The target is a response regulator transcription factor from Actinomycetota, possibly just one domain of it.

Target sequence: MTSILIVDDHPIVRQGLRSLLSNYPEFDVVGEAAAVDEGLAAFRRHRPDVSLVDIRLGSGSGLDLVDSILEEEPGARVVVVSSFDDDEYVTRSLRAGALGYVLKVDSPSVLVTAIETVAAGQRALSPRVTAHLVEQLMGEASSPEPDLDQVELRMLSMLSRGMSNGQIAEELYMSDTTVKRRLRVVFGKLGVSKRAEAVGAAARRGLI

Starting nanobody, numbered sequentially like the target: EVQLVESGGGLVQAGGSLRLSCVASGIEDDFFLMAWYRQPPGNERDWVATIVFSGTLYADSVKGRFTVSRDNAKNTLYLQMNSLEPEDTATYYCWDLLNRIWGQGTLVTVSS

This is the structural model for those sequences.
Amino acid sequence: MTSILIVDDHPIVRQGLRSLLSNYPEFDVVGEAAAVDEGLAAFRRHRPDVSLVDIRLGSGSGLDLVDSILEEEPGARVVVVSSFDDDEYVTRSLRAGALGYVLKVDSPSVLVTAIETVAAGQRALSPRVTAHLVEQLMGEASSPEPDLDQVELRMLSMLSRGMSNGQIAEELYMSDTTVKRRLRVVFGKLGVSKRAEAVGAAARRGLI
Amino acid sequence: EVQLVESGGGLVQAGGSLRLSCVASGIEDDFFLMAWYRQPPGNERDWVATIVFSGTLYADSVKGRFTVSRDNAKNTLYLQMNSLEPEDTATYYCWDLLNRIWGQGTLVTVSS
Repeated sequence: MTSILIVDDHPIVRQGLRSLLSNYPEFDVVGEAAAVDEGLAAFRRHRPDVSLVDIRLGSGSGLDLVDSILEEEPGARVVVVSSFDDDEYVTRSLRAGALGYVLKVDSPSVLVTAIETVAAGQRALSPRVTAHLVEQLMGEASSPEPDLDQVELRMLSMLSRGMSNGQIAEELYMSDTTVKRRLRVVFGKLGVSKRAEAVGAAARRGLI
Repeated sequence: EVQLVESGGGLVQAGGSLRLSCVASGIEDDFFLMAWYRQPPGNERDWVATIVFSGTLYADSVKGRFTVSRDNAKNTLYLQMNSLEPEDTATYYCWDLLNRIWGQGTLVTVSS
């Protein structure tokens, strides 16, 4: 009745999920995949009601698969099943349009409930993931996300390792003057005036 | 482009009620990951309430008096504020977790 696609690069996880779901006559596992490309091909072939996607897919990211599925089929119903409750993975999955996020360490009943909820078009999160989002929502007012590009993030990483402006200039093939100017922009974006403050602010915001 | 606009603030007597609105454009997630904050005059922003999908949480200072709700048809998040006290005087902001944006704020003044 509810068709399910399983995408996870661990055969034991796929076997365990198939065994669990076989106890529910309303569920029909129509396909399995171990990688992003295989998962997308299986999605196109089966057009499942619900797709279970692991974030970590050996050769690639499950987030890339989630993005591809939802770009091709915006109404697709995806539950991310992950070993991690990392804030970035959760937020990126939900921003991409995934309806559910469940941890592999959660009880089997949490996954079954999430599949049922998502199959009905509703959103579902495991309790631990929900607690993380609530904590973020309660704490975000003090530190708006700065808009740093990749070069600026590399500069922050180098600052955190104790590198001088000269060392940063050599690494990035820039002049010392250019490094000073770019760092001043970075400090402004972080709302600080000193490099030690910048490293602290970046660490608190998860930028380094 | 995602934008948040709060409205419904104003002057109200202690014990009164107000309903604030937060209208979003460019958001497609039906206000499932949102928070209300407030900034009292001369103070830092304080967390007021959160909606996470169907669940809600409230700061102790507003619990039982404030209620968060949403109207998906109007693309609007609401904060119903009852039994208002002078300490509730603040500029109220809505915050979107996924897009990490603040609204412009709406001023609420509660007179004694």

All structures here are computed, and each mutation's effect comes from comparing predicted interfaces rather than from measurement.

What does F53L do in the nanobody's CDR2? It makes a better predicted binder than the starting design. Phe53 rests against Arg123 and Leu125 in a target loop, and leucine keeps those contacts. Nearby, the binder's Phe32 now reaches the target's Leu94, and its Leu98 settles against the target's Arg95. A smaller hydrophobic side chain may let the neighboring loops sit closer. This candidate becomes the reference, the design that later mutations are made in and compared with.

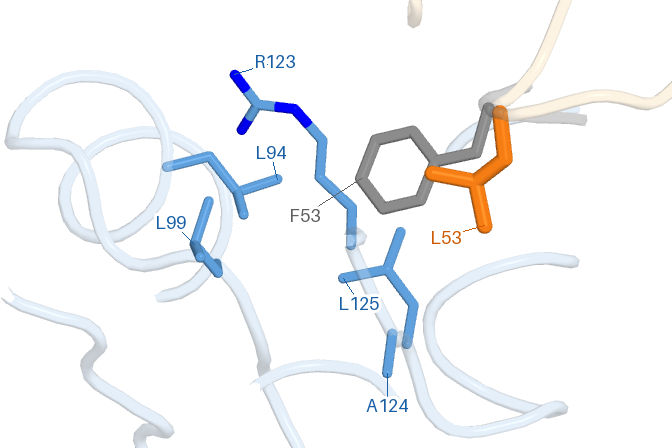
F53L, with the old side chain in gray, the new one in orange and target residues, including Arg123, Ala124 and Leu125, in blue. Each close-up shows one of several predicted models, with close polar atoms joined by dashes; the discussion ignores those that don't recur across predictions.

How does F32Y fare in CDR1? Predicted affinity is essentially unchanged. Phe32 lies against the target's Leu94 and Arg123. Tyrosine stays on Arg123 and adds a hydrogen bond to it, but no longer touches Leu94. The polar gain and the hydrophobic loss may roughly cancel, and the reference keeps Phe32.

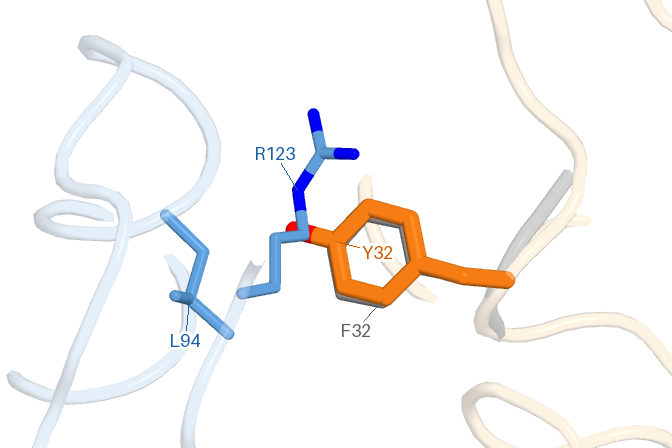
F32Y beside the target's Leu94 and Arg123, with the old binder laid onto the new pose.

What happens when F32Q, L53F and L98D are made together? The candidate is a far poorer predicted binder, and the model cannot place it on the target with confidence. In the reference, Phe32 and Leu53 share the patch around the target's Arg123, while Leu98 in CDR3 lies against the target's Thr91, Leu94 and Arg95. Phe53 was compatible with docking in the starting design, so suspicion falls on the polar replacements at 32 and 98, though neither is tested alone. None of the three is kept.

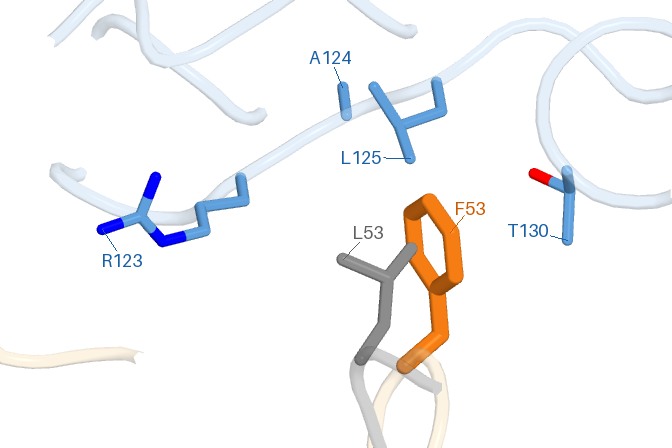
L53F near the target's Arg123, Ala124, Leu125 and Thr130, with the variant laid onto the earlier design's pose.

Can leucine stand in for the ring, as F32L? Predicted affinity falls. Leu32 still meets the target's Arg123 but misses Leu94. The binder's Leu97 also loses the target's Leu133, although its Arg45 picks up Ala141. Tyrosine gave up Leu94 at no net cost, so position 32 seems to benefit from an aromatic ring, or from a hydrogen bond that makes up for lost packing. Leucine offers neither, and Phe32 stays.

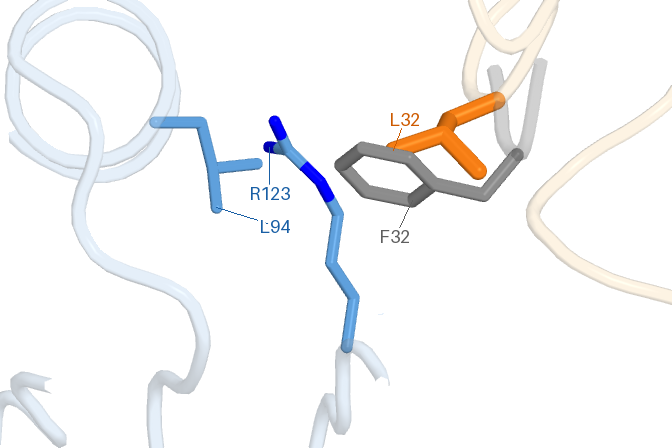
F32L with the target's Leu94 and Arg123.

What about L97V in CDR3? It is strongly disfavored by the calculation, which finds no reliable docked arrangement. The binder's Leu97 lies along a target helix, touching Leu133, Gln136 and Leu137. Valine is shorter and branches right next to the backbone, which might disturb the shape of CDR3, but without a trustworthy structure that remains a guess. The reference is unchanged.

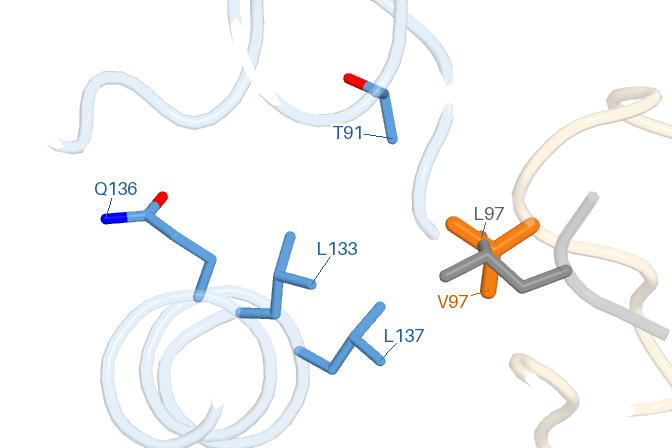
L97V with the target's Thr91, Leu133, Gln136 and Leu137.

What comes of T50I in CDR2? This mutation is predicted to strengthen binding. Thr50 touches only the target's Leu137, whereas isoleucine spans Val134, Leu137 and Met138. These form a hydrophobic face on the helix, which plausibly suits extra carbon better than a hydroxyl. The binder's Val52 also gains Thr130 and its Trp102 gains Glu140, while Leu98 stops packing against the target's Arg95. Ile50 joins Leu53 in the new reference.

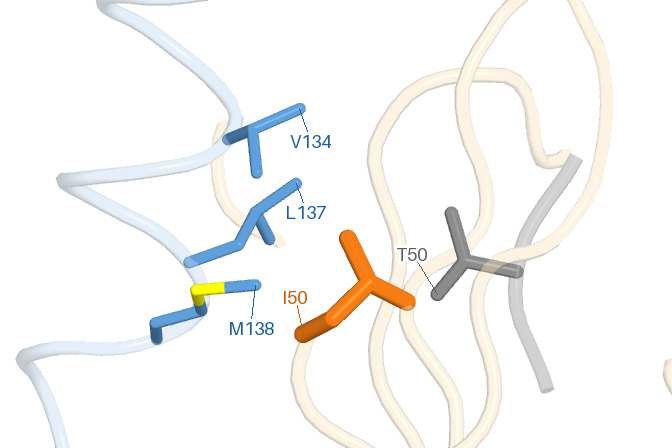
T50I against the target's Val134, Leu137 and Met138.

Does M34L in CDR1 make a difference? Yes, the candidate is expected to be a weaker binder. Methionine and leucine alike only graze the target's Leu137, so direct contacts explain little. The binder's Val52 does lose the target's Thr130, and since position 34 usually points into a nanobody's core, the change may act by nudging the loops. Met34 is retained.

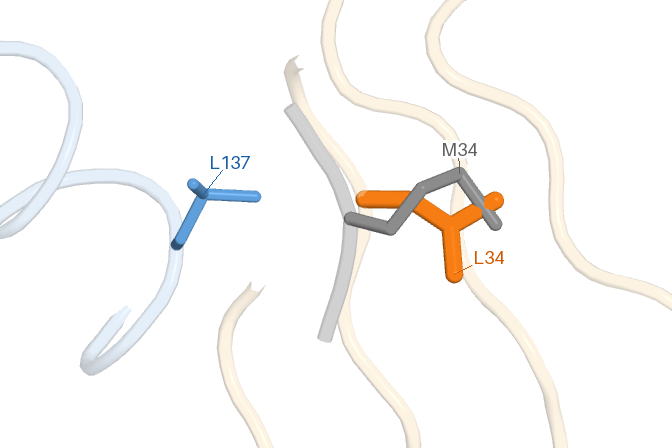
M34L near the target's Leu137.

And reversing a CDR1 charge with E28K? Predicted affinity drops, although neither glutamate nor lysine makes a lasting contact with the target. Elsewhere, the binder's Phe32 gains the target's Leu125, while Val52 comes away from Thr130 and Val134. The effect appears indirect, and the contacts do not reveal how it arises. Glu28 stays.

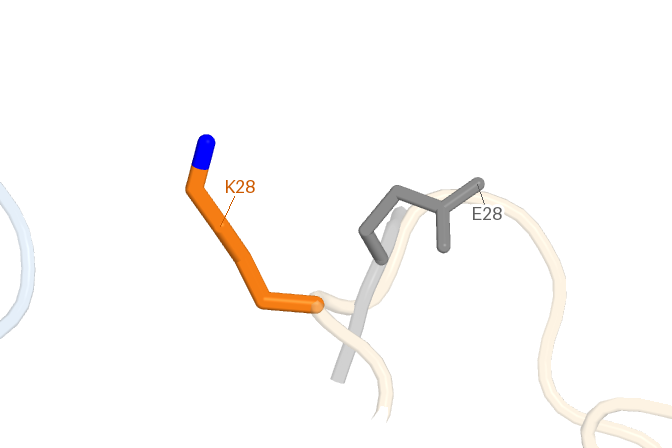
E28K, with no target residue close enough to be drawn.

How does the conservative swap R100K in CDR3 turn out? It is favored by the calculation. The binder's Arg100 sits close to the target's Arg95, putting like charges side by side. Lysine is also positive, but it only brushes that residue, which may ease the repulsion. In CDR2, the binder's Leu57 gains contact with the target's Met138. The reference now carries F53L, T50I and R100K.

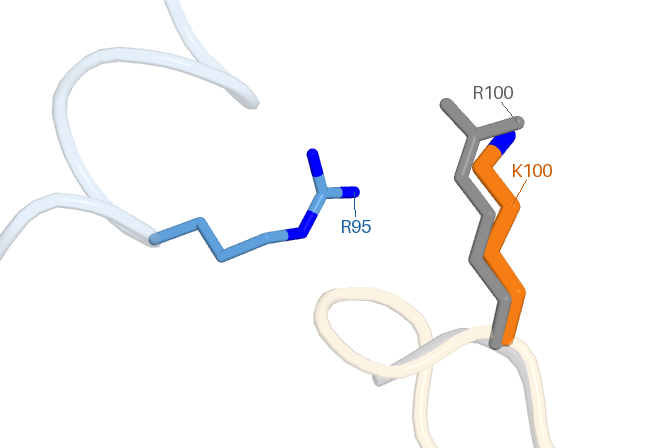
R100K near the target's Arg95, with the old binder laid onto the new pose.

What is the combined effect of G55T and L57V in CDR2 and W95S in CDR3? The candidate is expected to be a much weaker binder, and it shifts on the target. Thr55 reaches the target's Thr130, where glycine had no steady contact. Val57 touches Val134 in place of the Met138 that leucine met, and the binder's Ser95 lacks the tryptophan's contact with Glu140.

The binder's Phe32 gains Leu125, and its Leu97 and Leu98 engage the target's Arg95. Its framework Tyr37, however, loses hydrogen bonds to the target backbone at Leu137, Met138 and Glu140. Losing that anchor may be costly, but no single mutation can be blamed, and the set is dropped.

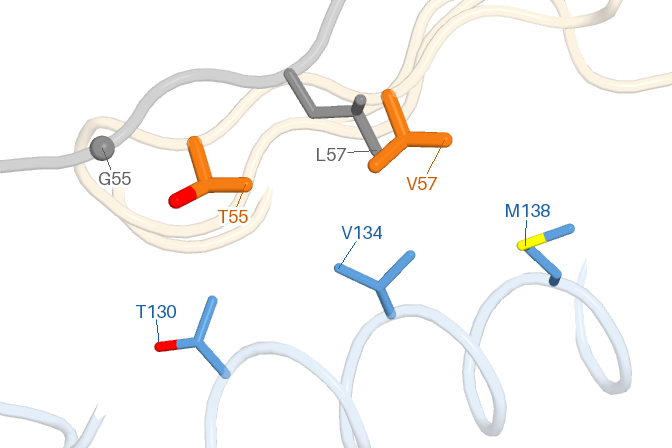
L57V and G55T with the target's Thr130, Val134 and Met138.

How do F32R, A35D and V52T work as a group? Predicted affinity falls sharply, and no dependable complex emerges. In the reference, the binder's Phe32 covers the target's Leu94 and Arg123, Ala35 lightly touches Leu137, and Val52 rests on Val134. Each mutation brings charge or polarity to a largely hydrophobic contact, and Arg32 would also face the like-charged Arg123. Any of them could be responsible, and none is carried forward.

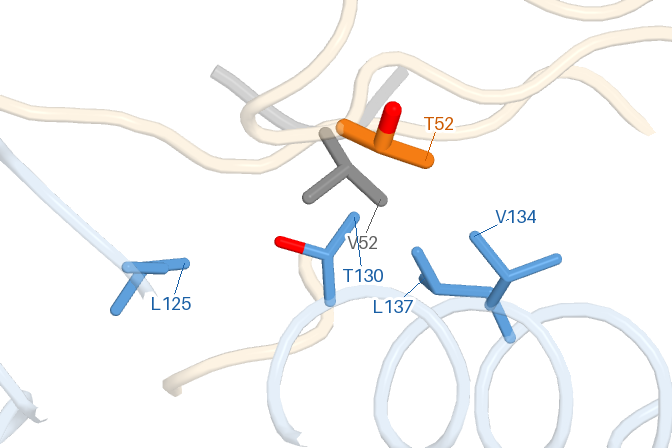
V52T near the target's Leu125, Thr130, Val134 and Leu137, with the variant laid onto the earlier design's pose.

What does a small polar residue do in CDR3, as L97S? It is predicted to weaken binding. Serine keeps leucine's contact with the target's Leu137 but not with Gln136. The binder's Tyr37 loses its packing against Glu140 and its hydrogen bonds to the backbone of Met138 and Glu140, while Leu98 regains the target's Arg95. Unlike the earlier valine candidate, this one still docks, so reduced size alone probably does not account for that result. The reference keeps Leu97.

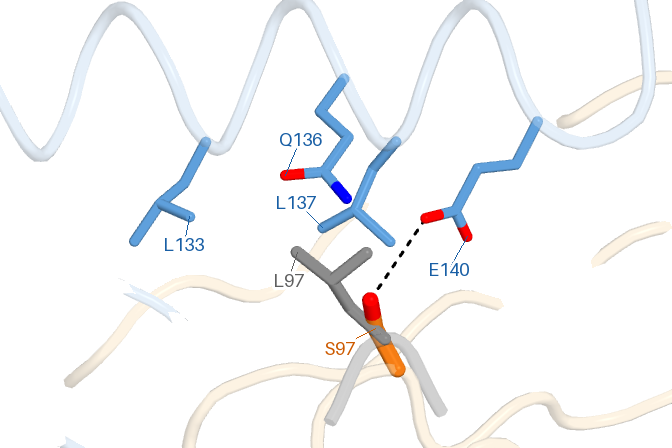
L97S with the target's Leu133, Gln136, Leu137 and Glu140.

Where does L53Y lead in CDR2? To a poorer predicted binder. Tyrosine meets the target's Arg123 and Leu125 just as leucine does, and even adds a hydrogen bond to the backbone of Leu125, so the contacts alone do not explain the decline. Both phenylalanine and tyrosine trail leucine here, which suggests that this loop of the target suits a compact aliphatic side chain better than a ring. Leu53 remains.

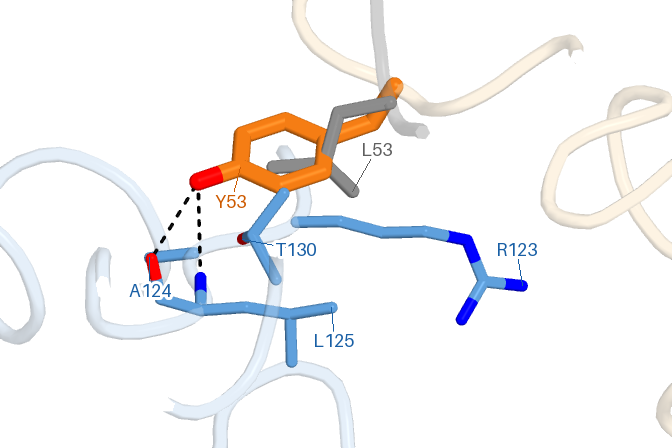
L53Y with the target's Arg123, Ala124, Leu125 and Thr130.

What if G55T, W95S and L97S are combined? Predicted affinity rises, and the nanobody settles into a shifted position. Thr55 only skims the target's Thr130, and the binder's Ser95 gives up the tryptophan's contact with Glu140. Ser97 now hydrogen bonds to Glu140, stays against Leu137 and bonds through its backbone to the target's Arg95.

The binder's Arg45 gains a hydrogen bond to the backbone of Ala141, Val52 reaches Leu133, and Leu98 trades Thr91 for packing on the target's Arg95. Tyr37 loses its bonds to Met138 and Glu140 but keeps the one to Leu137.

Context matters here: L97S was disfavored alone, and the other two mutations were disfavored alongside L57V. Perhaps removing the bulky tryptophan lets Ser97 reach Glu140, though the individual contributions cannot be separated. All three enter the reference.

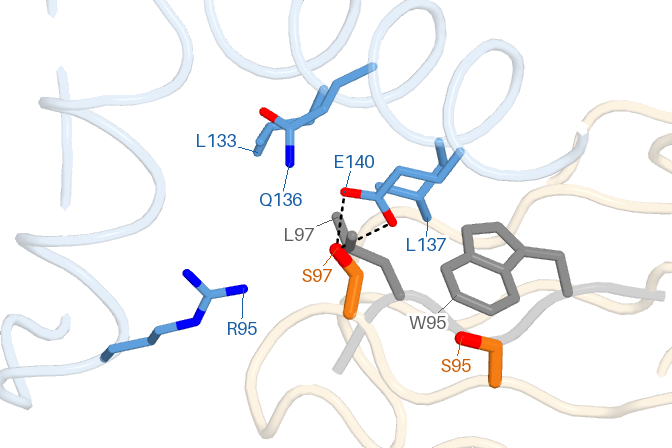
L97S and W95S with the target's Arg95, Leu133, Gln136, Leu137 and Glu140.

How does S97R fare next to the target's Glu140? The calculation disfavors it. Arginine forms a salt bridge with Glu140 and still touches Leu137, but the backbone hydrogen bond to the target's Arg95 disappears. The binder's Tyr37 loses its bond to Leu137 and its packing on Glu140, and Arg45 loses its bond to Ala141. New contacts from the binder's Leu33 to Leu137 and Trp47 to Ala141 apparently do not compensate. The long side chain may displace the surrounding hydrogen bonds, and Ser97 is kept.

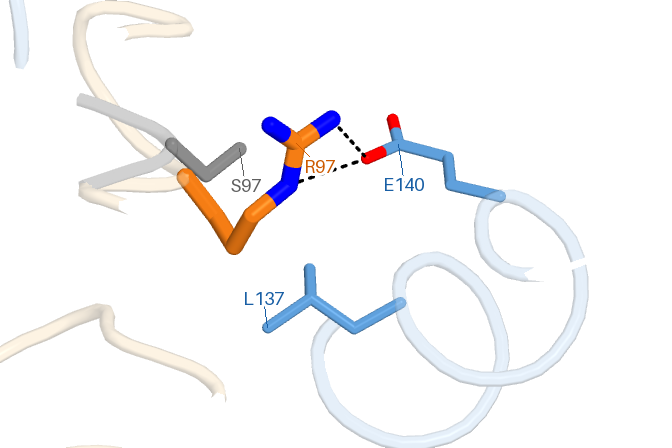
S97R with the target's Leu137 and Glu140, with the old binder laid onto the new pose.

The best design overall carries T50I, F53L, G55T, W95S, L97S and R100K. It is a far better predicted binder than the starting nanobody, and its interface is modelled with confidence.

Final sequence: EVQLVESGGGLVQAGGSLRLSCVASGIEDDFFLMAWYRQPPGNERDWVAIIVLSTTLYADSVKGRFTVSRDNAKNTLYLQMNSLEPEDTATYYCSDSLNKIWGQGTLVTVSS

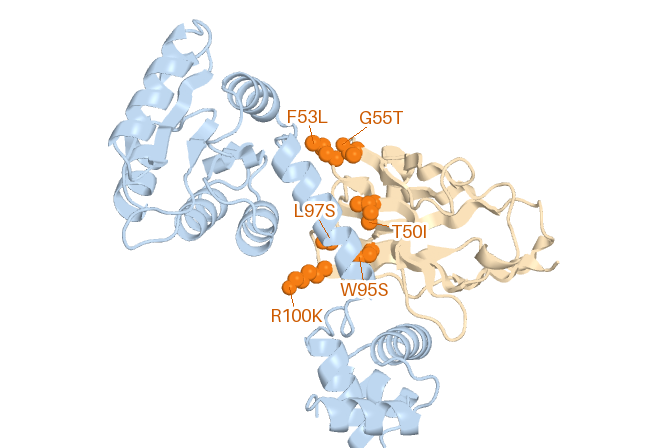
The whole final complex, with the target in pale blue, the binder in pale orange and the side chains that differ from the start as orange spheres.

The predictions favor a binder that covers the target's helical face at Leu133, Val134, Leu137 and Met138 with hydrophobic side chains. Ile50 is central, supported by Leu33, Trp47, Val52 and Leu57. Around the target's Leu94, Arg123 and Leu125, they favor an aromatic ring at binder position 32 and leucine at 53 and 98, with the binder's Asp30 forming a salt bridge to Arg123.

Polar contacts complete the modelled interface. The binder's Tyr37 bonds to the target backbone at Leu137, and Arg45 does so at Ala141 and Ser143. Serine at 97 links the target's Arg95 and Glu140, but is favored only in the company of the binder's Ser95 and Thr55. Lysine is preferred to arginine at 100, where it ends up paired with the target's Asp147, though still near Arg95.

The calculations argue against rings at binder position 53, leucine at 32, valine or arginine at 97, and making several hydrophobic contacts polar at once. They also favor leaving the binder's Glu28 and Met34 alone, despite how little they touch the target. A new hydrogen bond or salt bridge is no guarantee of higher predicted affinity, especially when existing contacts are lost to make it.